The starting design is an antibody Fv modelled against the UPF0235 protein NSJP_0417 from Nitrospira. No experiments stand behind this account: every structure and binding effect is a computational prediction.

Target sequence: MTTSLLCDGKDGTVLTIHLQPKSSRTAWVGKRGDALKVRVAAAPVDGEANDALIAFLAGEFDVAARAISIESGFTGRRKRLLIRGVSARQLEARLSRYGWW

Starting design: VH: EVQLQESGPSLVKPSQTLSLTCSVTGDSLTYDEWSWIRKFPGNKLEYMGYIDYSGKTDYHPSLKSRISITRDTSKNQYYLQLNSVTTEDTATYYCARGNLKYWGQGTSVTVSS VL: DIVLTQSPATLSVTPGDSVSLSCRASQSVSQFLHWYQQKSHESPRLLIKYLEYRLSGIPSRFSGSGSGTDFTLSINSVETEDFGMYFCQQSKSDIYTFGGGTKLEIK

Numbering is sequential along each chain. Residues marked heavy or light belong to the antibody, and all others to the target.

Heavy CDR-H1 lies across the target's loops around Val63 and Val86, while CDR-H3 engages Asp62. The light chain covers the helix bearing Asp51 and Ala55, and both chains meet at Arg66. Each trial modifies the parent sequence, meaning the best design so far.

Problem: What happens when heavy Y31W, E33K, Y53K and Y102P are combined?

Solution: The set is computed to be strongly unfavorable, with no reliable pose, so the parent stays. In the parent, heavy Tyr31 hydrogen-bonds to Arg94 and the Phe61 backbone, heavy Glu33 pairs with Arg66, heavy Tyr53 rests on Arg84, and heavy Tyr102 bonds to Asp62. Lysines beside arginines may be repelled, but this trial cannot separate the substitutions.

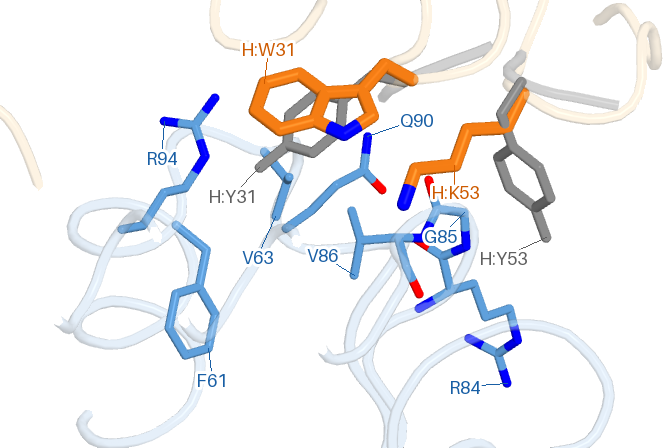
Heavy Y31W and Y53K, overlaid on the parent's pose near Phe61, Arg84 and Arg94, with old side chains gray, new ones orange and target residues blue. These views use one predicted model apiece and draw its polar contacts as dashes; some don't hold up in repeat predictions, and the text doesn't count them.

Problem: How does heavy D32G, in CDR-H1, affect the interface?

Solution: The modelled interface improves, and the substitution is kept. Heavy Asp32 touches Val63 and bonds to the Ala64 backbone; glycine instead makes a backbone-to-backbone hydrogen bond with Gly85. Its flexibility may let the loop settle differently, even though heavy Tyr31 loses Phe61, Val63 and Val86.

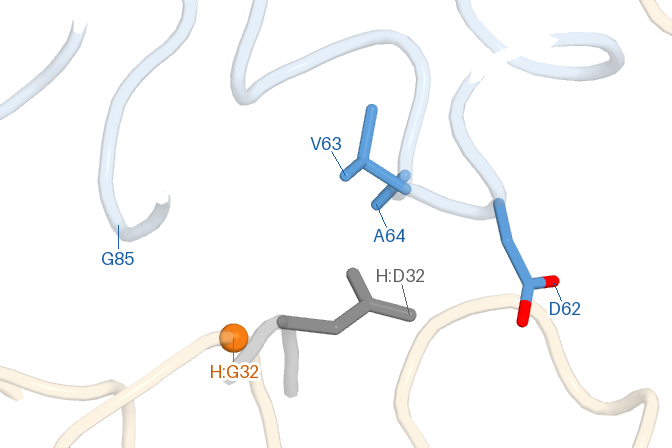
Heavy D32G with Val63, Ala64 and Gly85.

Problem: What does heavy Y53H do in CDR-H2?

Solution: This variant is predicted to bind more tightly and becomes the parent. Histidine preserves tyrosine's packing against Arg84 and Gly85 and adds a hydrogen bond to Asp11, which its smaller, nitrogen-bearing ring seems well placed to reach. Light Tyr96 also picks up a bond to Arg66.

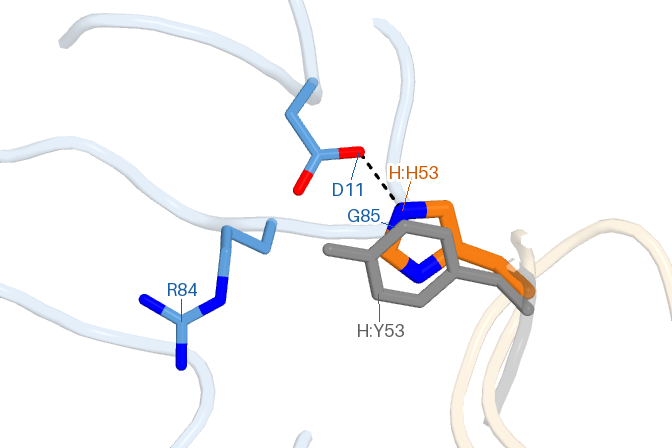
Heavy Y53H with Asp11, Arg84 and Gly85.

Problem: How do heavy G98A and Y102V fare alongside light F32Y and Y96S?

Solution: The modelled interface deteriorates sharply, leaving no dependable pose, and the set is dropped. The original heavy residues only graze Ala64 and Asp62, but light Phe32 covers Asp51, Ile54, Ala55 and Ala65, and light Tyr96 holds Arg66. Crowding from the added hydroxyl or loss of the ring beside Arg66 could contribute, though neither is isolated.

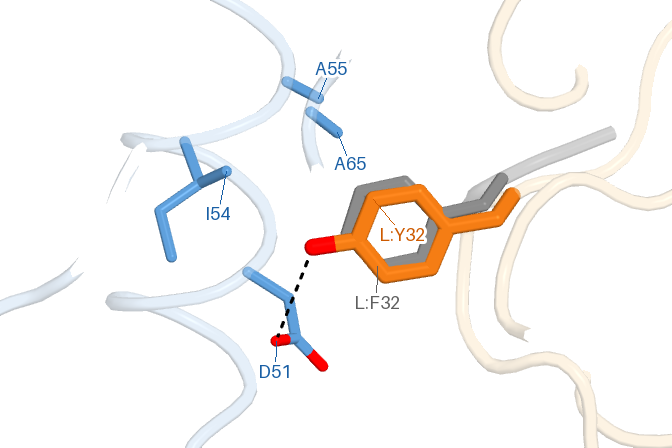
Light F32Y with Asp51, Ile54, Ala55 and Ala65.

Problem: What follows from pairing heavy Y50I with light K92Q?

Solution: The pair is computed to be highly unfavorable and is discarded; no trustworthy pose emerges. Heavy Tyr50 lies against Arg66, while light Lys92 only brushes Asp51. Losing an aromatic face for the arginine may matter, as may losing a positive charge near the aspartate.

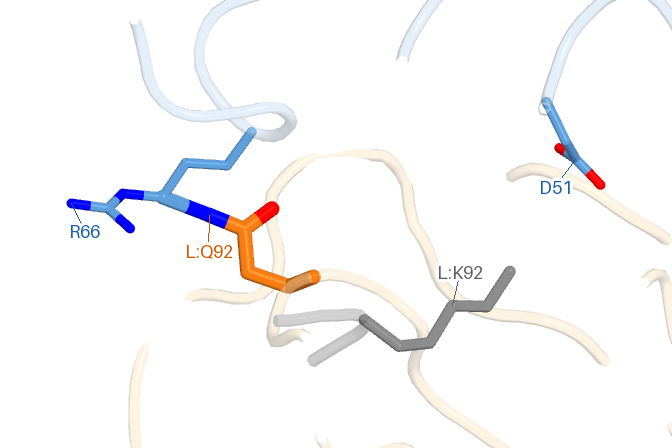
Light K92Q with Asp51 and Arg66.

Problem: What is the effect of light K49E in the framework together with light L51A in CDR-L2?

Solution: The pair is computed to be favorable, and both carry forward. Light Lys49 packs against Gly59, which glutamate scarcely reaches, and light position 51 has no consistent target contact either way. Light Ser30 gains packing with Asp51, while light Gln31 loses a bond to the Glu48 backbone. These shifts do not clearly explain the gain.

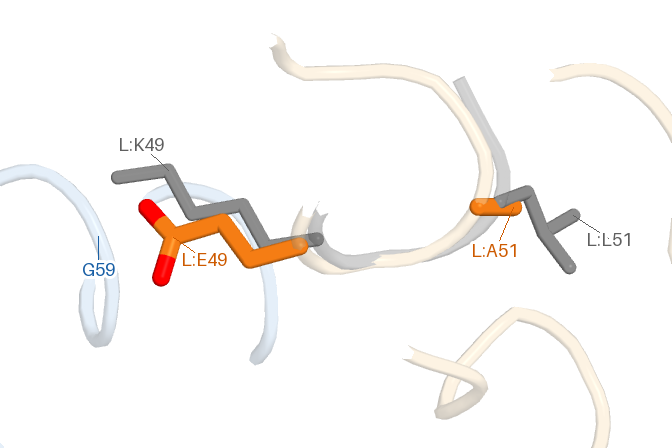
Light K49E and L51A with Gly59.

Problem: What does light Q31I change in CDR-L1?

Solution: Predicted binding is about the same, so the parent stands. Glutamine rests on Ala52 and Ala55, isoleucine on Asp51. Heavy Asp27 gains a salt bridge with Arg94 and heavy Tyr31 regains Phe61, but heavy Arg97 loses its bond to the Asp62 backbone and light Ser30 its packing on Asp51. The changes may cancel.

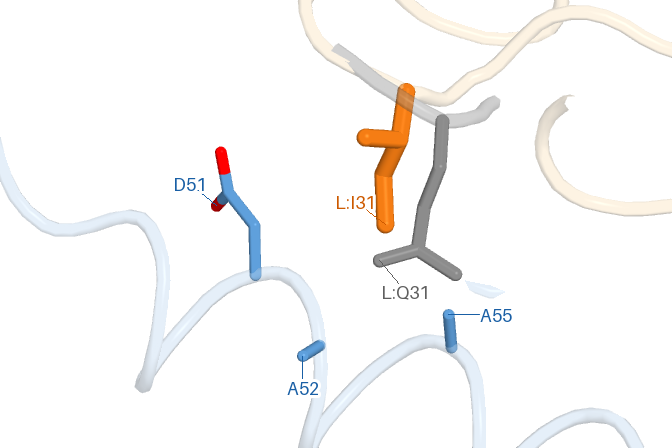
Light Q31I with Asp51, Ala52 and Ala55.

Problem: What if light Q31I comes with light Y53T and heavy L29I and Y31S?

Solution: The combination is predicted to bind more tightly, and all four enter the parent. Where heavy Tyr31 merely leans on Gln90, serine hydrogen-bonds to it and to the Gly85 backbone. Light Ile31 touches Asp51 and Ala55; heavy Ile29 and light Thr53 make no lasting target contact. Serine's short polar reach is a plausible explanation, but it is not tested alone.

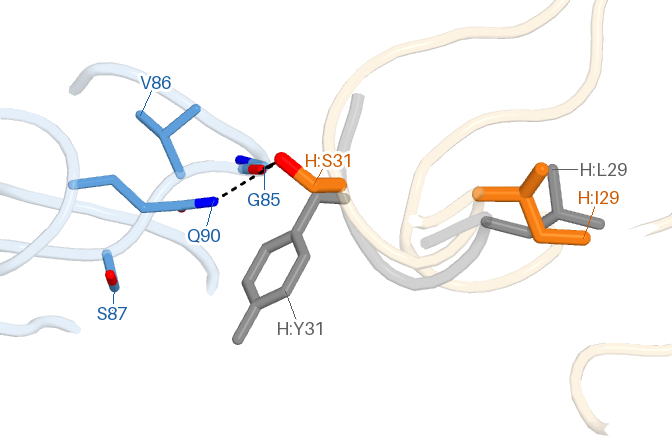
Heavy Y31S and L29I with Gly85, Val86 and Gln90.

Problem: How does the charge reversal light D94K, in CDR-L3, turn out?

Solution: It is computed to be essentially neutral and is not adopted. Both residues bond to Arg66 through their own backbone, which probably explains why the charge matters little. Heavy Asn99 gains contact with Ala64, without evident benefit.

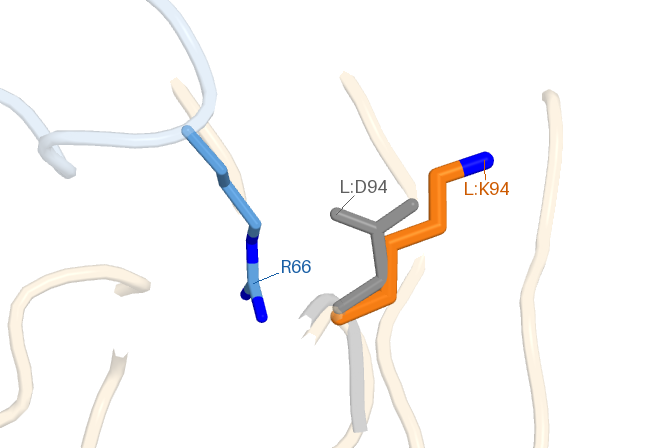
Light D94K with Arg66.

Problem: What comes of light Y50I, in CDR-L2?

Solution: The variant is predicted to bind more weakly, and tyrosine stays. Its ring spans Ala55, Ala58 and Ala65, whereas isoleucine reaches only Ala55. This alanine-rich surface appears to need breadth as well as hydrophobicity.

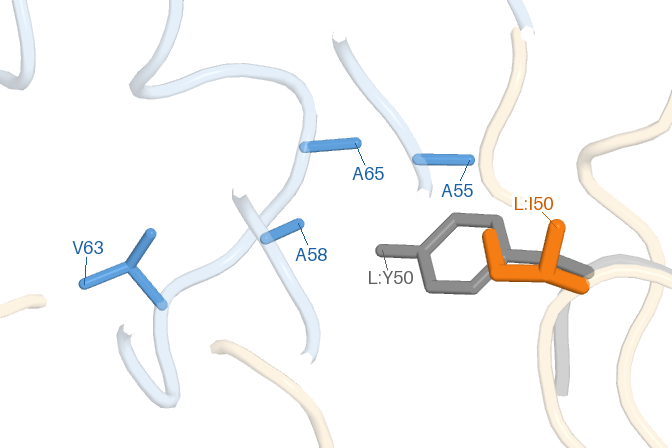
Light Y50I with Ala55, Ala58 and Ala65.

Problem: How do heavy S31Y, H53Y, N99D and K101P perform together?

Solution: The modelled interface deteriorates, and the parent is retained. Heavy Tyr31 spreads from Phe61 to Arg94 but lacks serine's bonds to Gly85 and Gln90. Heavy Tyr53 bonds to Asp11's backbone instead of its side chain. Heavy Asp99 gives up asparagine's bond to Asp62 for contacts with Ala64 and Ala65, and heavy Arg97 loses its bond to the Asp62 backbone. Heavy Pro101 drops a marginal Asp62 contact. A weaker hold on Asp62 may contribute, but no single substitution can be blamed.

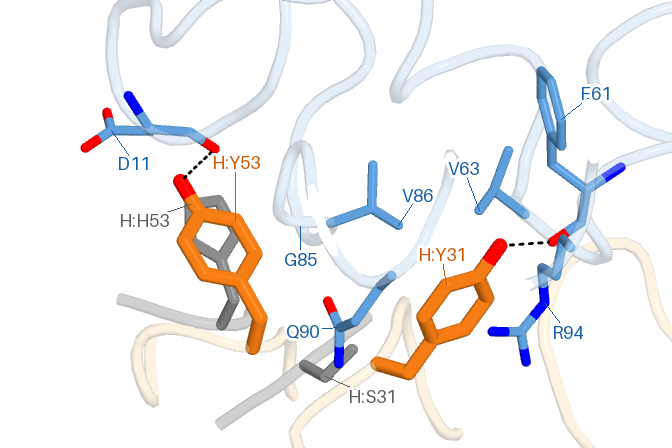
Heavy S31Y and H53Y with Asp11, Phe61, Gly85, Gln90 and Arg94.

Problem: What does the isomer swap light I31L do?

Solution: The modelled interface holds roughly steady, and isoleucine remains. Leucine keeps Ala55 and exchanges Asp51 for Ala52, suggesting that this part of the helix accepts either shape.

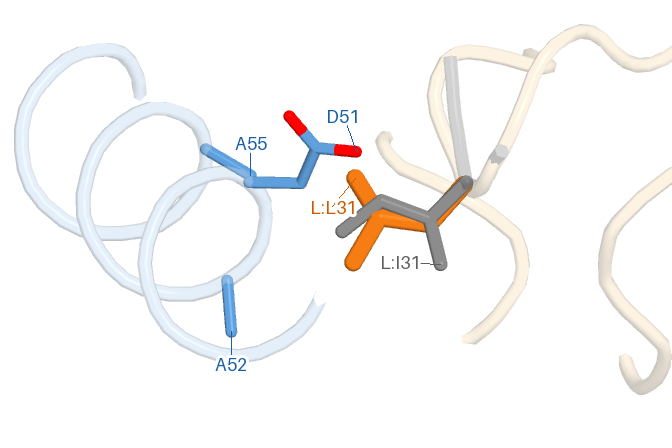
Light I31L with Asp51, Ala52 and Ala55.

Problem: What happens with heavy E33W, in CDR-H1?

Solution: The variant is predicted to bind far more weakly and is set aside. Glutamate packs against Arg66 and forms a salt bridge with it; tryptophan only skims Ala64, Arg66 and Arg84. Bulk apparently cannot replace the charge pairing.

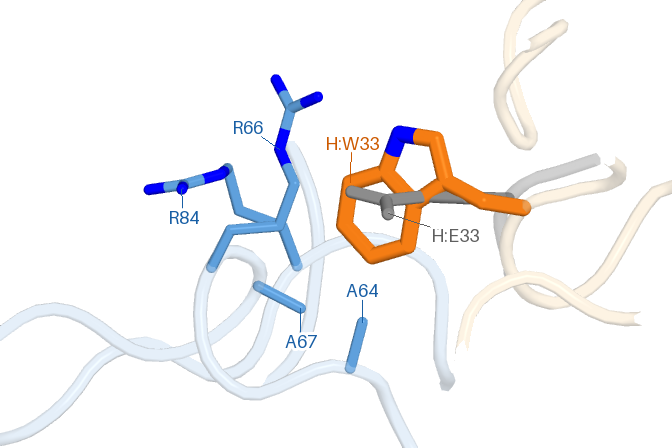
Heavy E33W with Ala64, Arg66 and Arg84.

Problem: And what of heavy E33K on its own?

Solution: It is computed to be severely unfavorable, yielding no credible pose, so glutamate stays. Lysine removes the salt bridge and would put a like charge beside Arg66. This substitution alone could account for the first trial's result.

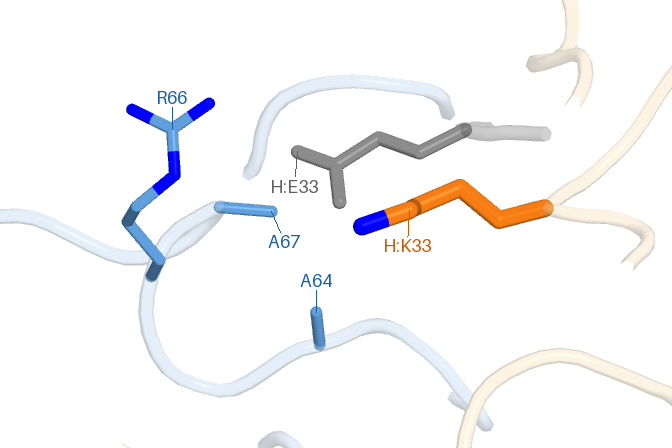
Heavy E33K with Ala64, Arg66 and Ala67.

Problem: How does light Y96W fare in CDR-L3?

Solution: Predicted binding barely moves, leaving the parent unchanged. Tryptophan maintains tyrosine's packing against Arg66 and also reaches Ala64. Either aromatic face seems adequate beside the arginine.

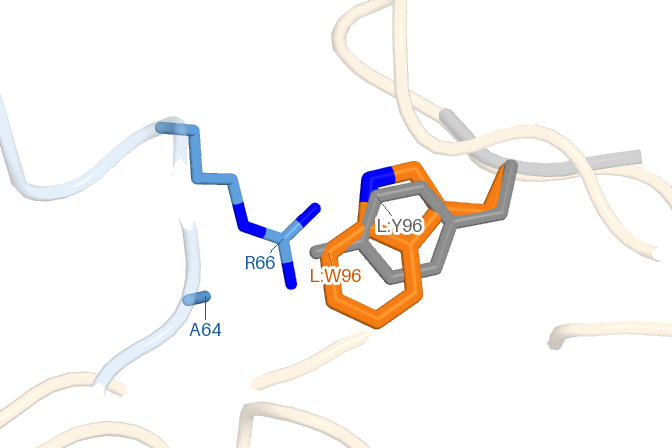
Light Y96W with Ala64 and Arg66.

The best design comes from the eighth trial, carrying heavy L29I, Y31S, D32G and Y53H and light Q31I, K49E, L51A and Y53T. It has a confidently modelled interface and is predicted to bind far more tightly than the start.

Final design: VH: EVQLQESGPSLVKPSQTLSLTCSVTGDSITSGEWSWIRKFPGNKLEYMGYIDHSGKTDYHPSLKSRISITRDTSKNQYYLQLNSVTTEDTATYYCARGNLKYWGQGTSVTVSS VL: DIVLTQSPATLSVTPGDSVSLSCRASQSVSIFLHWYQQKSHESPRLLIEYAETRLSGIPSRFSGSGSGTDFTLSINSVETEDFGMYFCQQSKSDIYTFGGGTKLEIK

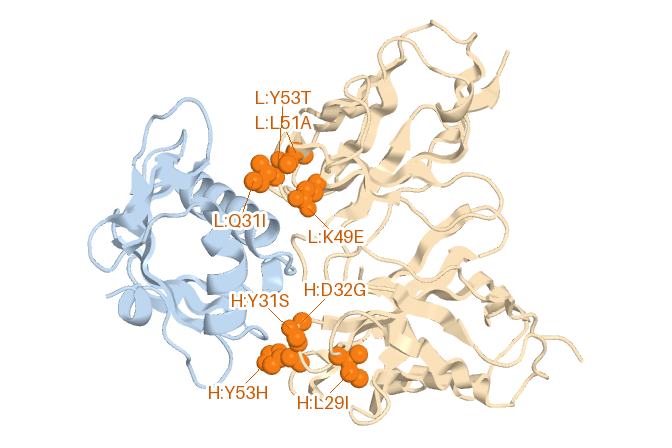
The final complex, with the target pale blue, the binder pale orange and side chains that differ from the start as orange spheres.

For this target, the predictions favor meeting Arg66 with acidic heavy Glu33, flanked by aromatic rings at heavy 50 and light 96. They favor glycine at heavy 32 against Gly85 and histidine at heavy 53 toward Asp11, with less direct support for a small polar residue at heavy 31. Heavy Arg97 and Asn99 supply charge and hydrogen bonding for Asp62, while the broad rings of light Phe32 and Tyr50 cover the helical, alanine-rich surface. Light 31 and 94 appear tolerant. The predictions chiefly argue against lysine or tryptophan at heavy 33, and against trading the ring at light 50 for a compact aliphatic side chain.